# Fitting a helical minibinder to a BrnT family toxin

The binder covered a mixed surface on its target, a bacterial BrnT family toxin: hydrophobic side chains from a helix and several strands, bordered by loops carrying acidic residues.

Target sequence: MNDMRFEWDNKKEKANIKKHGISFDEPRKVFFDENAIQFFDPDRSEDEDRFILLGISHKLRVLVVCHCFRKSETVIRIFSARKADKDEEIEYWRSKK

Starting binder sequence: NEIEDLRIMLLRFYAVIGKGLRLLAKIEKGEVKRSAEEVLKEMRKKVDEEVEKVPESVRERAKEILEKDFDRFEREIEEVFKKLEQ

The predicted pose of the binder on its target:
């Protein structure tokens, strides 16, 4: 009952690898970055609430991870991930202490 | 396993703060009318409730992490209400 788990669509992961070179296993690990910054994504939140997580991966690069919560916030669903741009990296490092 | 417990609680904290960020976005769009004080009070209560569920062995560390996220949430509230003041 206290288990949180991750899920994703394998087709979306394959598309993300093709477009960005990033599988979803790497962005999954961003959720364990204690310094990650969470944002609500209103532009993508028409049918369900979508969030952006800005944080560092085990490969030591800052990612932008688009996700939602499901099943009463017990499941994290990943939709996409990309490398942060310059401004997003600055925001991440500025907030880290 | 303390590391695994902390990781699970990190994800639960993300969910709690995420609900607050969603509420704040609705307030910014004018879809919900709440004061900053009401939002802060409600979110502090929810955060405190989640901290009480944390195993004692990792509770101090969990508090540190969640308070950092809550401080950022407070700054987001200030930014939103500053925009609403005309």
């Amino acid at each position: 009952m206290n288990d949180m788990r991750f899920e994703w669509d394998n087709k979306k992961e394959k598309a993300n690898i093709k477009k960005h070179g990033i599988s979803f296993d790497e962005p999954r690990k961003v959720f364990f970055d204690e310094n990650a910054i969470q944002f609500f994504d209103p532009d993508r939140s028409e049918d369900e609430d979508r969030f952006i997580l800005l944080g560092i991966s085990h490969k030591l690069r800052v990612l932008v991870v688009c996700h939602c919560f499901r099943k009463s916030e017990t499941v994290i669903r990943i939709f996409s991930a990309r490398k942060a741009d310059k401004d997003e990296e600055i925001e991440y490092w500025r907030s880290k202490k | 396993n303390e590391i695994e417990d902390l990781r699970i609680m990190l994800l639960r904290f993300y969910a709690v703060i995420g609900k607050g960020l969603r509420l704040l976005a609705k307030i910014e769009k004018g879809e919900v009318k709440r004061s900053a004080e009401e939002v802060l009070k409600e979110m502090r209560k929810k955060v405190d409730e989640e901290v009480e569920k944390v195993p004692e062995s990792v509770r101090e560390r969990a508090k540190e992490i969640l308070e950092k996220d809550f401080d950022r949430f407070e700054r987001e509230i200030e930014e939103v209400f500053k925009k609403l003041e005309q």

The 86-residue minibinder met this surface with helices 1 and 3. Each round made one change to the current lead and was judged against it. All structures and outcomes were computed rather than measured, with effects drawn from comparisons of predicted interfaces.

## The acidic loops and the helix beside them

Round 1 changed aspartate 69 to arginine in binder helix 3, where the aspartate had only grazed target Ala36. Predicted affinity rose, and the variant became the current lead. Arg69 hydrogen-bonded to the backbone of target Asp33, Glu34 and Ala36, suggesting that a long, positive donor suited this acidic loop. Elsewhere, binder Arg12 gained a salt bridge to target Asp3, while binder Tyr14 and Arg72 each lost a backbone hydrogen bond.

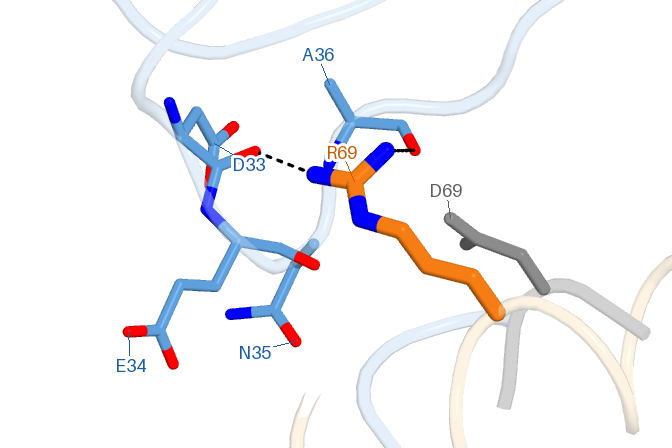
Aspartate 69 (gray) to arginine (orange), with target Asp33, Glu34, Asn35 and Ala36 in blue. These views use one predicted model apiece and draw its polar contacts as dashes; the text follows the consensus of the predictions, so the two can differ.

In round 2, isoleucine 8 to lysine replaced a helix 1 residue that had brushed target Met1, Asp3 and Met4. The calculation favored the change, and it was carried forward. Lys8 formed a salt bridge with target Asp3, probably a better partner for an amine than for a hydrocarbon. Binder Arg12 gave up its own bridge there, and Arg69 lost its bond to target Glu34.

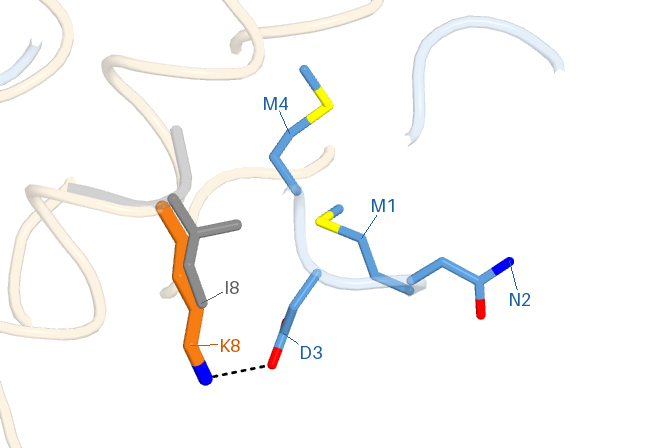
Isoleucine 8 to lysine, with target Met1, Asn2, Asp3 and Met4.

Round 3 changed arginine 7 to leucine, where helix 1 rested against target Phe32. Computed binding went down, and the arginine stayed. Leucine still packed against the same ring, so the contacts did not explain the loss.

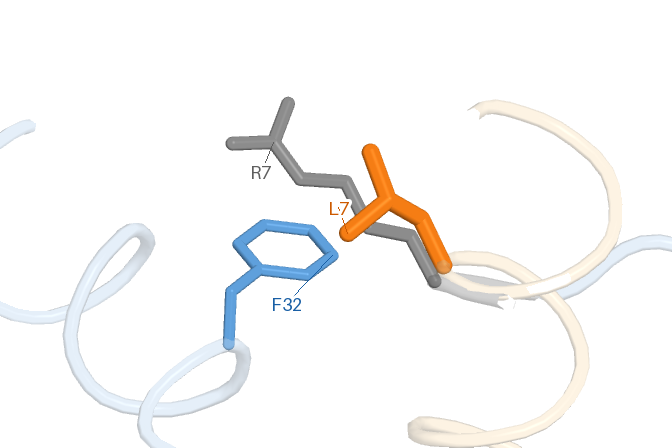
Arginine 7 to leucine, beside target Phe32.

## The middle of helix 1

Binder Arg12 lay against target Met1 when round 4 changed arginine 12 to asparagine. Predicted affinity fell sharply, and the change was dropped. The variant could not be placed reliably on the target. Asparagine's poor fit in helices may have contributed, but there were no dependable contacts to interpret.

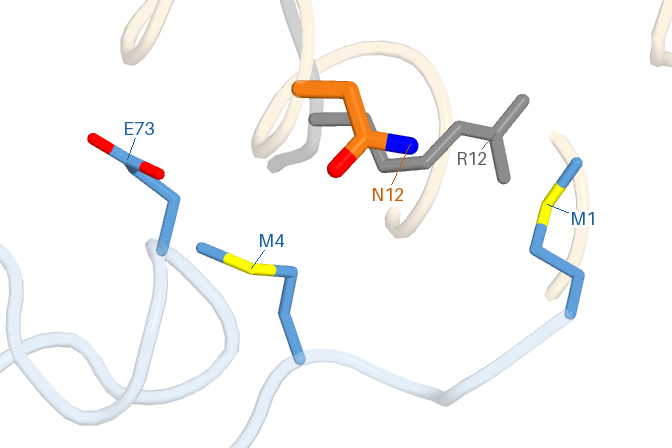
Arginine 12 to asparagine, laid onto the earlier pose, with target Met1, Met4 and Glu73.

Round 5 changed glycine 18 to lysine at a site in faint contact with target Gln38 and Phe51. The variant was expected to be a much weaker binder and was set aside. It adopted a different pose, with Lys18 hydrogen-bonding to target Gln38 and touching Phe69. The original arrangement probably had no room for a long side chain.

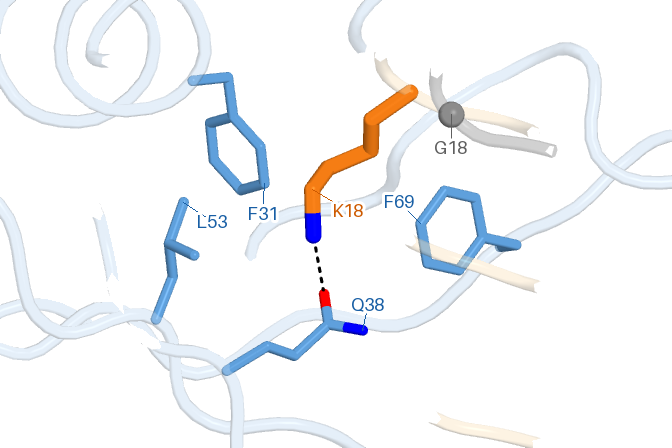
Glycine 18 to lysine, with the old binder laid onto the new pose near target Phe31, Gln38, Leu53 and Phe69.

Round 6 changed neighboring isoleucine 17 to glutamate. The isoleucine had scarcely reached target Gln38. Predicted affinity increased greatly, making this the current lead. Glu17 hydrogen-bonded to that glutamine, apparently giving its amide a partner that isoleucine could not supply. Binder Tyr14 and Arg69 also regained their bonds to the backbone of target Asp33 and Glu34, respectively.

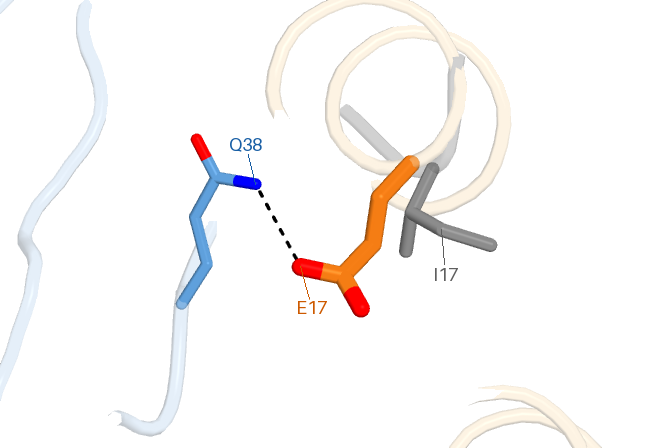
Isoleucine 17 to glutamate, beside target Gln38.

## The flanks of the interface

In round 7, arginine 61 to asparagine replaced a helix 3 residue that formed a salt bridge with target Glu34. Computed binding held about level, and the lead was retained. Asn61 made no lasting target contact, suggesting that the bridge had contributed little.

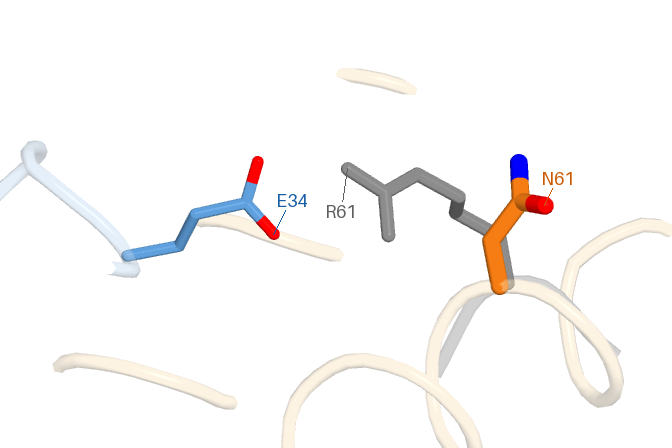
Arginine 61 to asparagine, beside target Glu34.

Round 8 changed arginine 72 to lysine, where helix 3 leaned on target Ile37. The calculation showed no clear preference, so arginine remained. Lysine kept the contact, presumably because both side chains offer a long hydrocarbon stem.

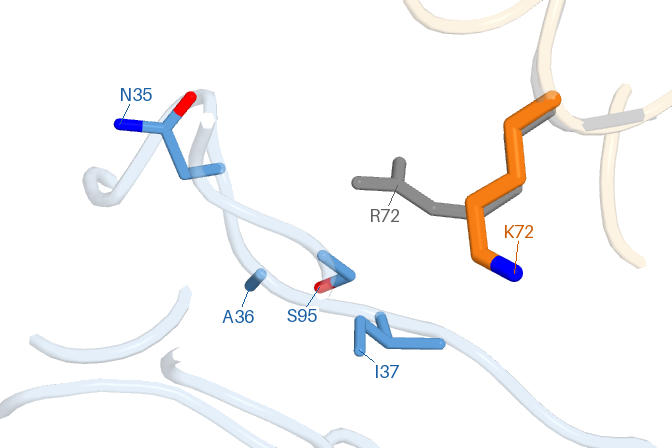
Arginine 72 to lysine, with target Asn35, Ala36, Ile37 and Ser95.

Round 9 changed arginine 12 to alanine. In the current lead, this arginine only skimmed target Asn2 and Met4. Predicted affinity was essentially unchanged, and the change was not kept. Ala12 just reached target Met4. Although the lead had changed since round 4, this suggested that the earlier loss came from introducing asparagine more than from removing arginine.

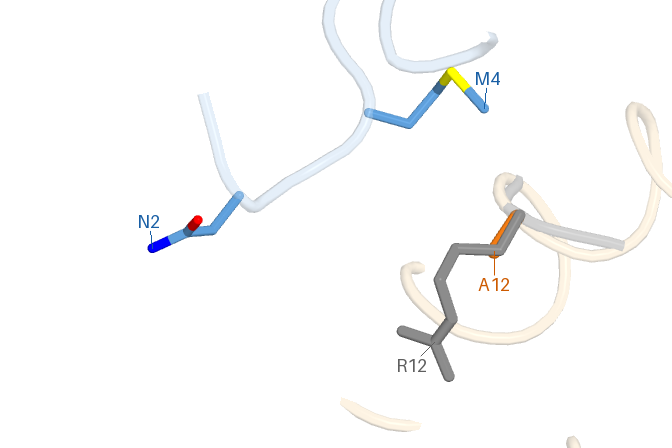
Arginine 12 to alanine, with target Asn2 and Met4.

## The target's strands and adjoining loops

Round 10 changed glycine 18 to glutamate, at the site lightly touching target Gln38 and Phe51. The calculation strongly disfavored it, and glycine stayed. Glu18 found no stable partner, the binder shifted, and binder Glu17, Leu21 and Arg22 lost contacts with target Gln38, Phe39 and Phe40, respectively. With both charges faring badly here, size was the likely problem.

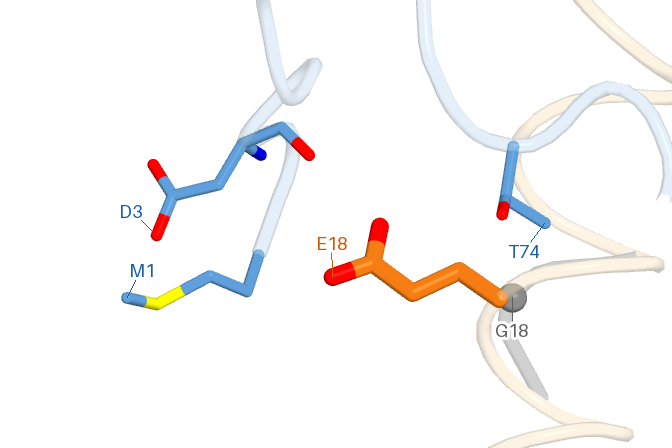
Glycine 18 to glutamate, with the old binder laid onto the new pose near target Met1, Asp3 and Thr74.

In round 11, arginine 69 to glutamine replaced the side chain bonded to the backbone of target Glu34 and Ala36. Computed binding went down steeply, so Arg69 was kept. Gln69 held no consistent contact, the pose moved, and binder Tyr14 lost its hydrogen bond to target Phe31. Like the original aspartate, glutamine probably lacked the reach and positive charge to hold this loop.

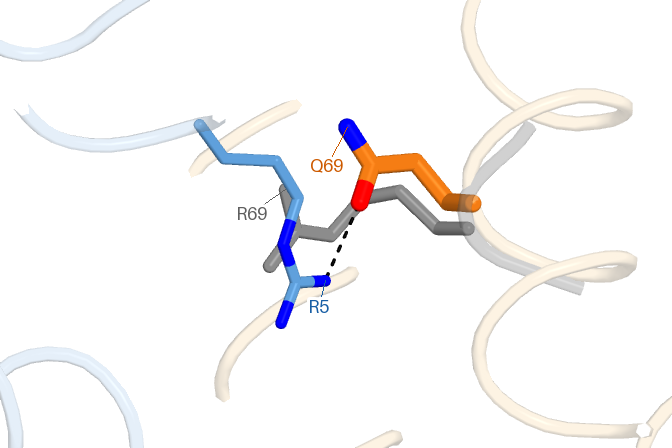
Arginine 69 to glutamine, with the old binder laid onto the new pose near target Arg5.

Round 12 changed lysine 19 to arginine in helix 1. The lysine had packed against target Glu73 and formed a salt bridge with it. Predicted affinity stayed about the same, leaving the lead in place. Arginine preserved both interactions, so either positive side chain seemed adequate.

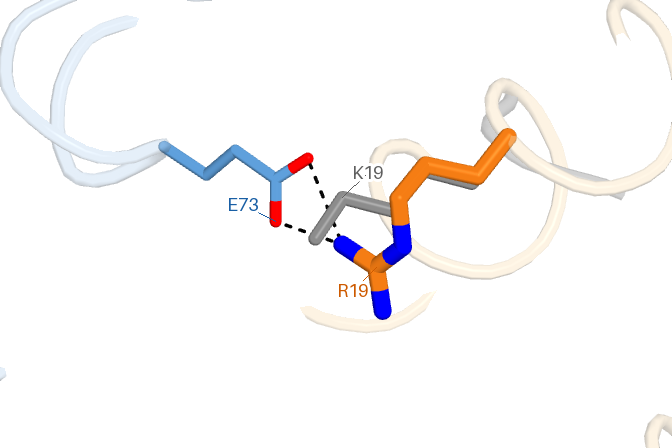
Lysine 19 to arginine, beside target Glu73.

## The hydrophobic patch under helix 1

Binder Ala15 sat against target Phe69 and Glu73 before round 13 changed alanine 15 to glycine. Predicted affinity decreased greatly, and alanine was retained. No trustworthy pose emerged. Removing the methyl group may have cost both packing and helix stability.

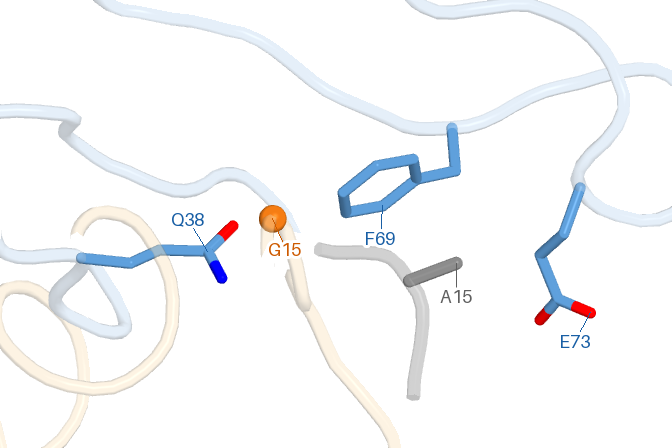
Alanine 15 to glycine, laid onto the earlier pose, with target Gln38, Phe69 and Glu73.

Round 14 changed leucine 11 to phenylalanine. The leucine had nestled among target Met4, Phe6, Phe31 and Phe32. The variant was expected to bind about as well and was not adopted. Phe11 still touched target Met4 and Phe6 but exchanged Phe31 and Phe32 for Arg5, Thr74 and Ile76, apparently an even trade.

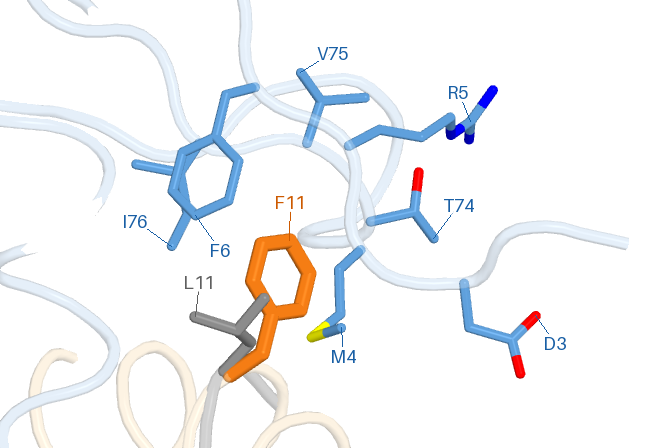
Leucine 11 to phenylalanine, with target Met4, Arg5, Phe6, Thr74 and Ile76.

Round 15 changed tyrosine 14 to phenylalanine. The tyrosine ring had packed against target Phe31, Leu53 and Phe69, its hydroxyl bonding to the backbone of target Phe31 and Asp33. Predicted affinity fell, and tyrosine stayed. Phe14 kept the packing and its own backbone bond to target Gln38, pointing to the missing hydroxyl as the likely cause.

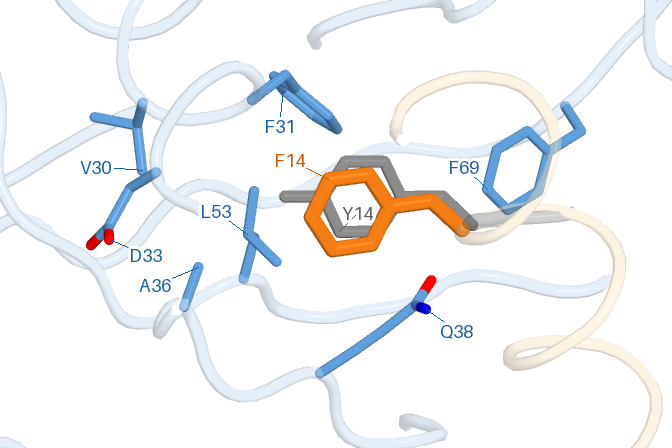
Tyrosine 14 to phenylalanine, with target Phe31, Asp33, Gln38, Leu53 and Phe69.

## Around the target's Asp33 and Glu34 loop

In round 16, arginine 61 to histidine again replaced the salt bridge partner of target Glu34. Computed binding hardly moved, and the lead stood. His61 only grazed the glutamate, further suggesting that the bridge was dispensable.

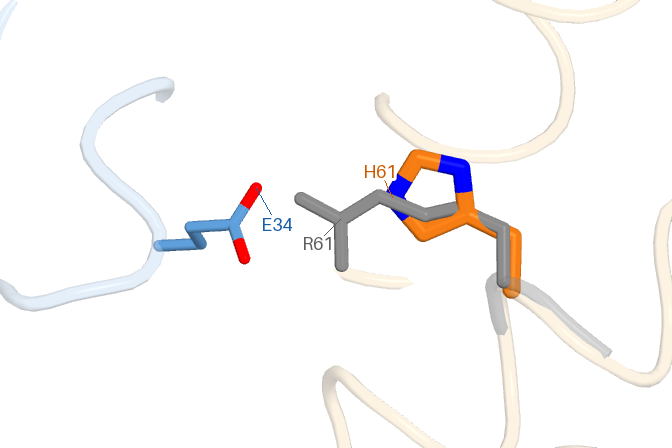
Arginine 61 to histidine, beside target Glu34.

Round 17 changed tyrosine 14 to valine, replacing both the ring on the hydrophobic patch and the hydroxyl bonded to target Phe31 and Asp33. The change was heavily disfavored by the calculation and discarded. In a shifted pose, Val14 still touched target Phe31 and Phe69 but missed Leu53 and lacked the hydroxyl's bonds. The loss exceeded that with phenylalanine, suggesting that the ring mattered too.

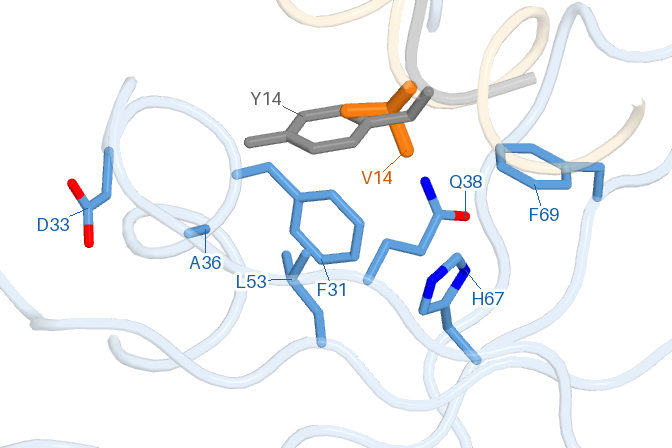
Tyrosine 14 to valine, with target Phe31, Asp33, Gln38, Leu53 and Phe69.

Round 18 changed isoleucine 65 to histidine, where helix 3 packed against target Glu34. Predicted affinity fell a long way, and isoleucine was kept. His65 preserved the packing and added a hydrogen bond to that glutamate, while binder Arg61 lost its salt bridge. Since losing that bridge had been harmless before, the contacts left this result unexplained.

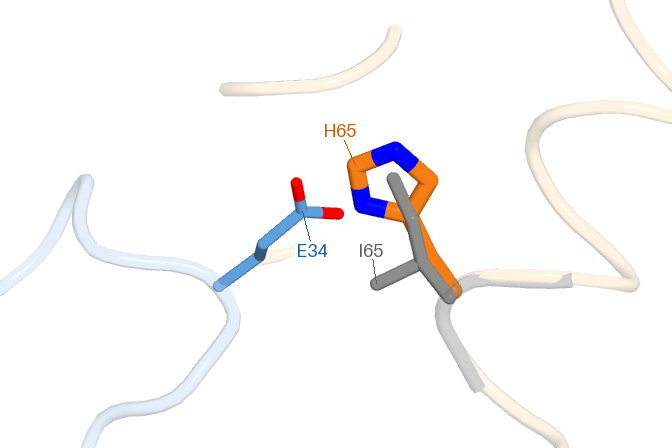
Isoleucine 65 to histidine, beside target Glu34.

## The whole interface

The best design was the lead from round 6, combining aspartate 69 to arginine, isoleucine 8 to lysine and isoleucine 17 to glutamate. It was expected to be a far stronger binder than the start, and its interface was predicted with confidence.

Final binder sequence: NEIEDLRKMLLRFYAVEGKGLRLLAKIEKGEVKRSAEEVLKEMRKKVDEEVEKVPESVRERAKEILEKRFDRFEREIEEVFKKLEQ

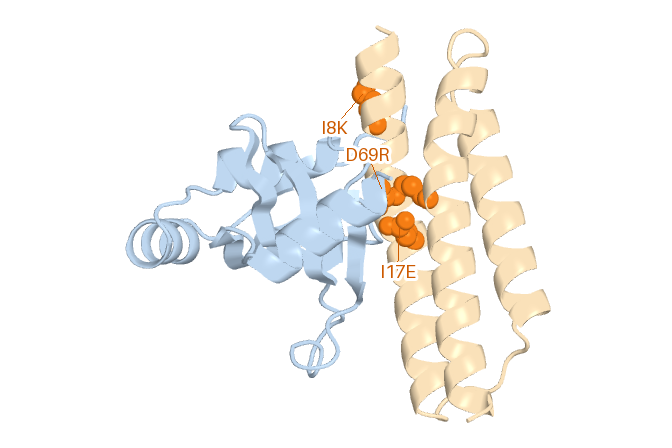
The final complex, with the target pale blue, the binder pale orange and side chains that differ from the start as orange spheres.

The predictions favored a binder that covered the target's hydrophobic patch closely and matched the polar groups around it. On binder helix 1, this meant tyrosine at 14 with both ring and hydroxyl, alanine at 15, glycine at 18, and leucine or phenylalanine at 11. Around them, the predictions favored glutamate at 17 for target Gln38, lysine at 8 for target Asp3, and arginine at 69 for the backbone of the target's Glu34 loop. Lysine and arginine served about equally at binder positions 19 and 72, and position 61 accepted both replacements tried.

The changes to avoid, according to the calculation, were long side chains at binder position 18, glycine at 15, asparagine at 12, leucine at 7, histidine at 65, and the shorter replacements tried for Tyr14 and Arg69.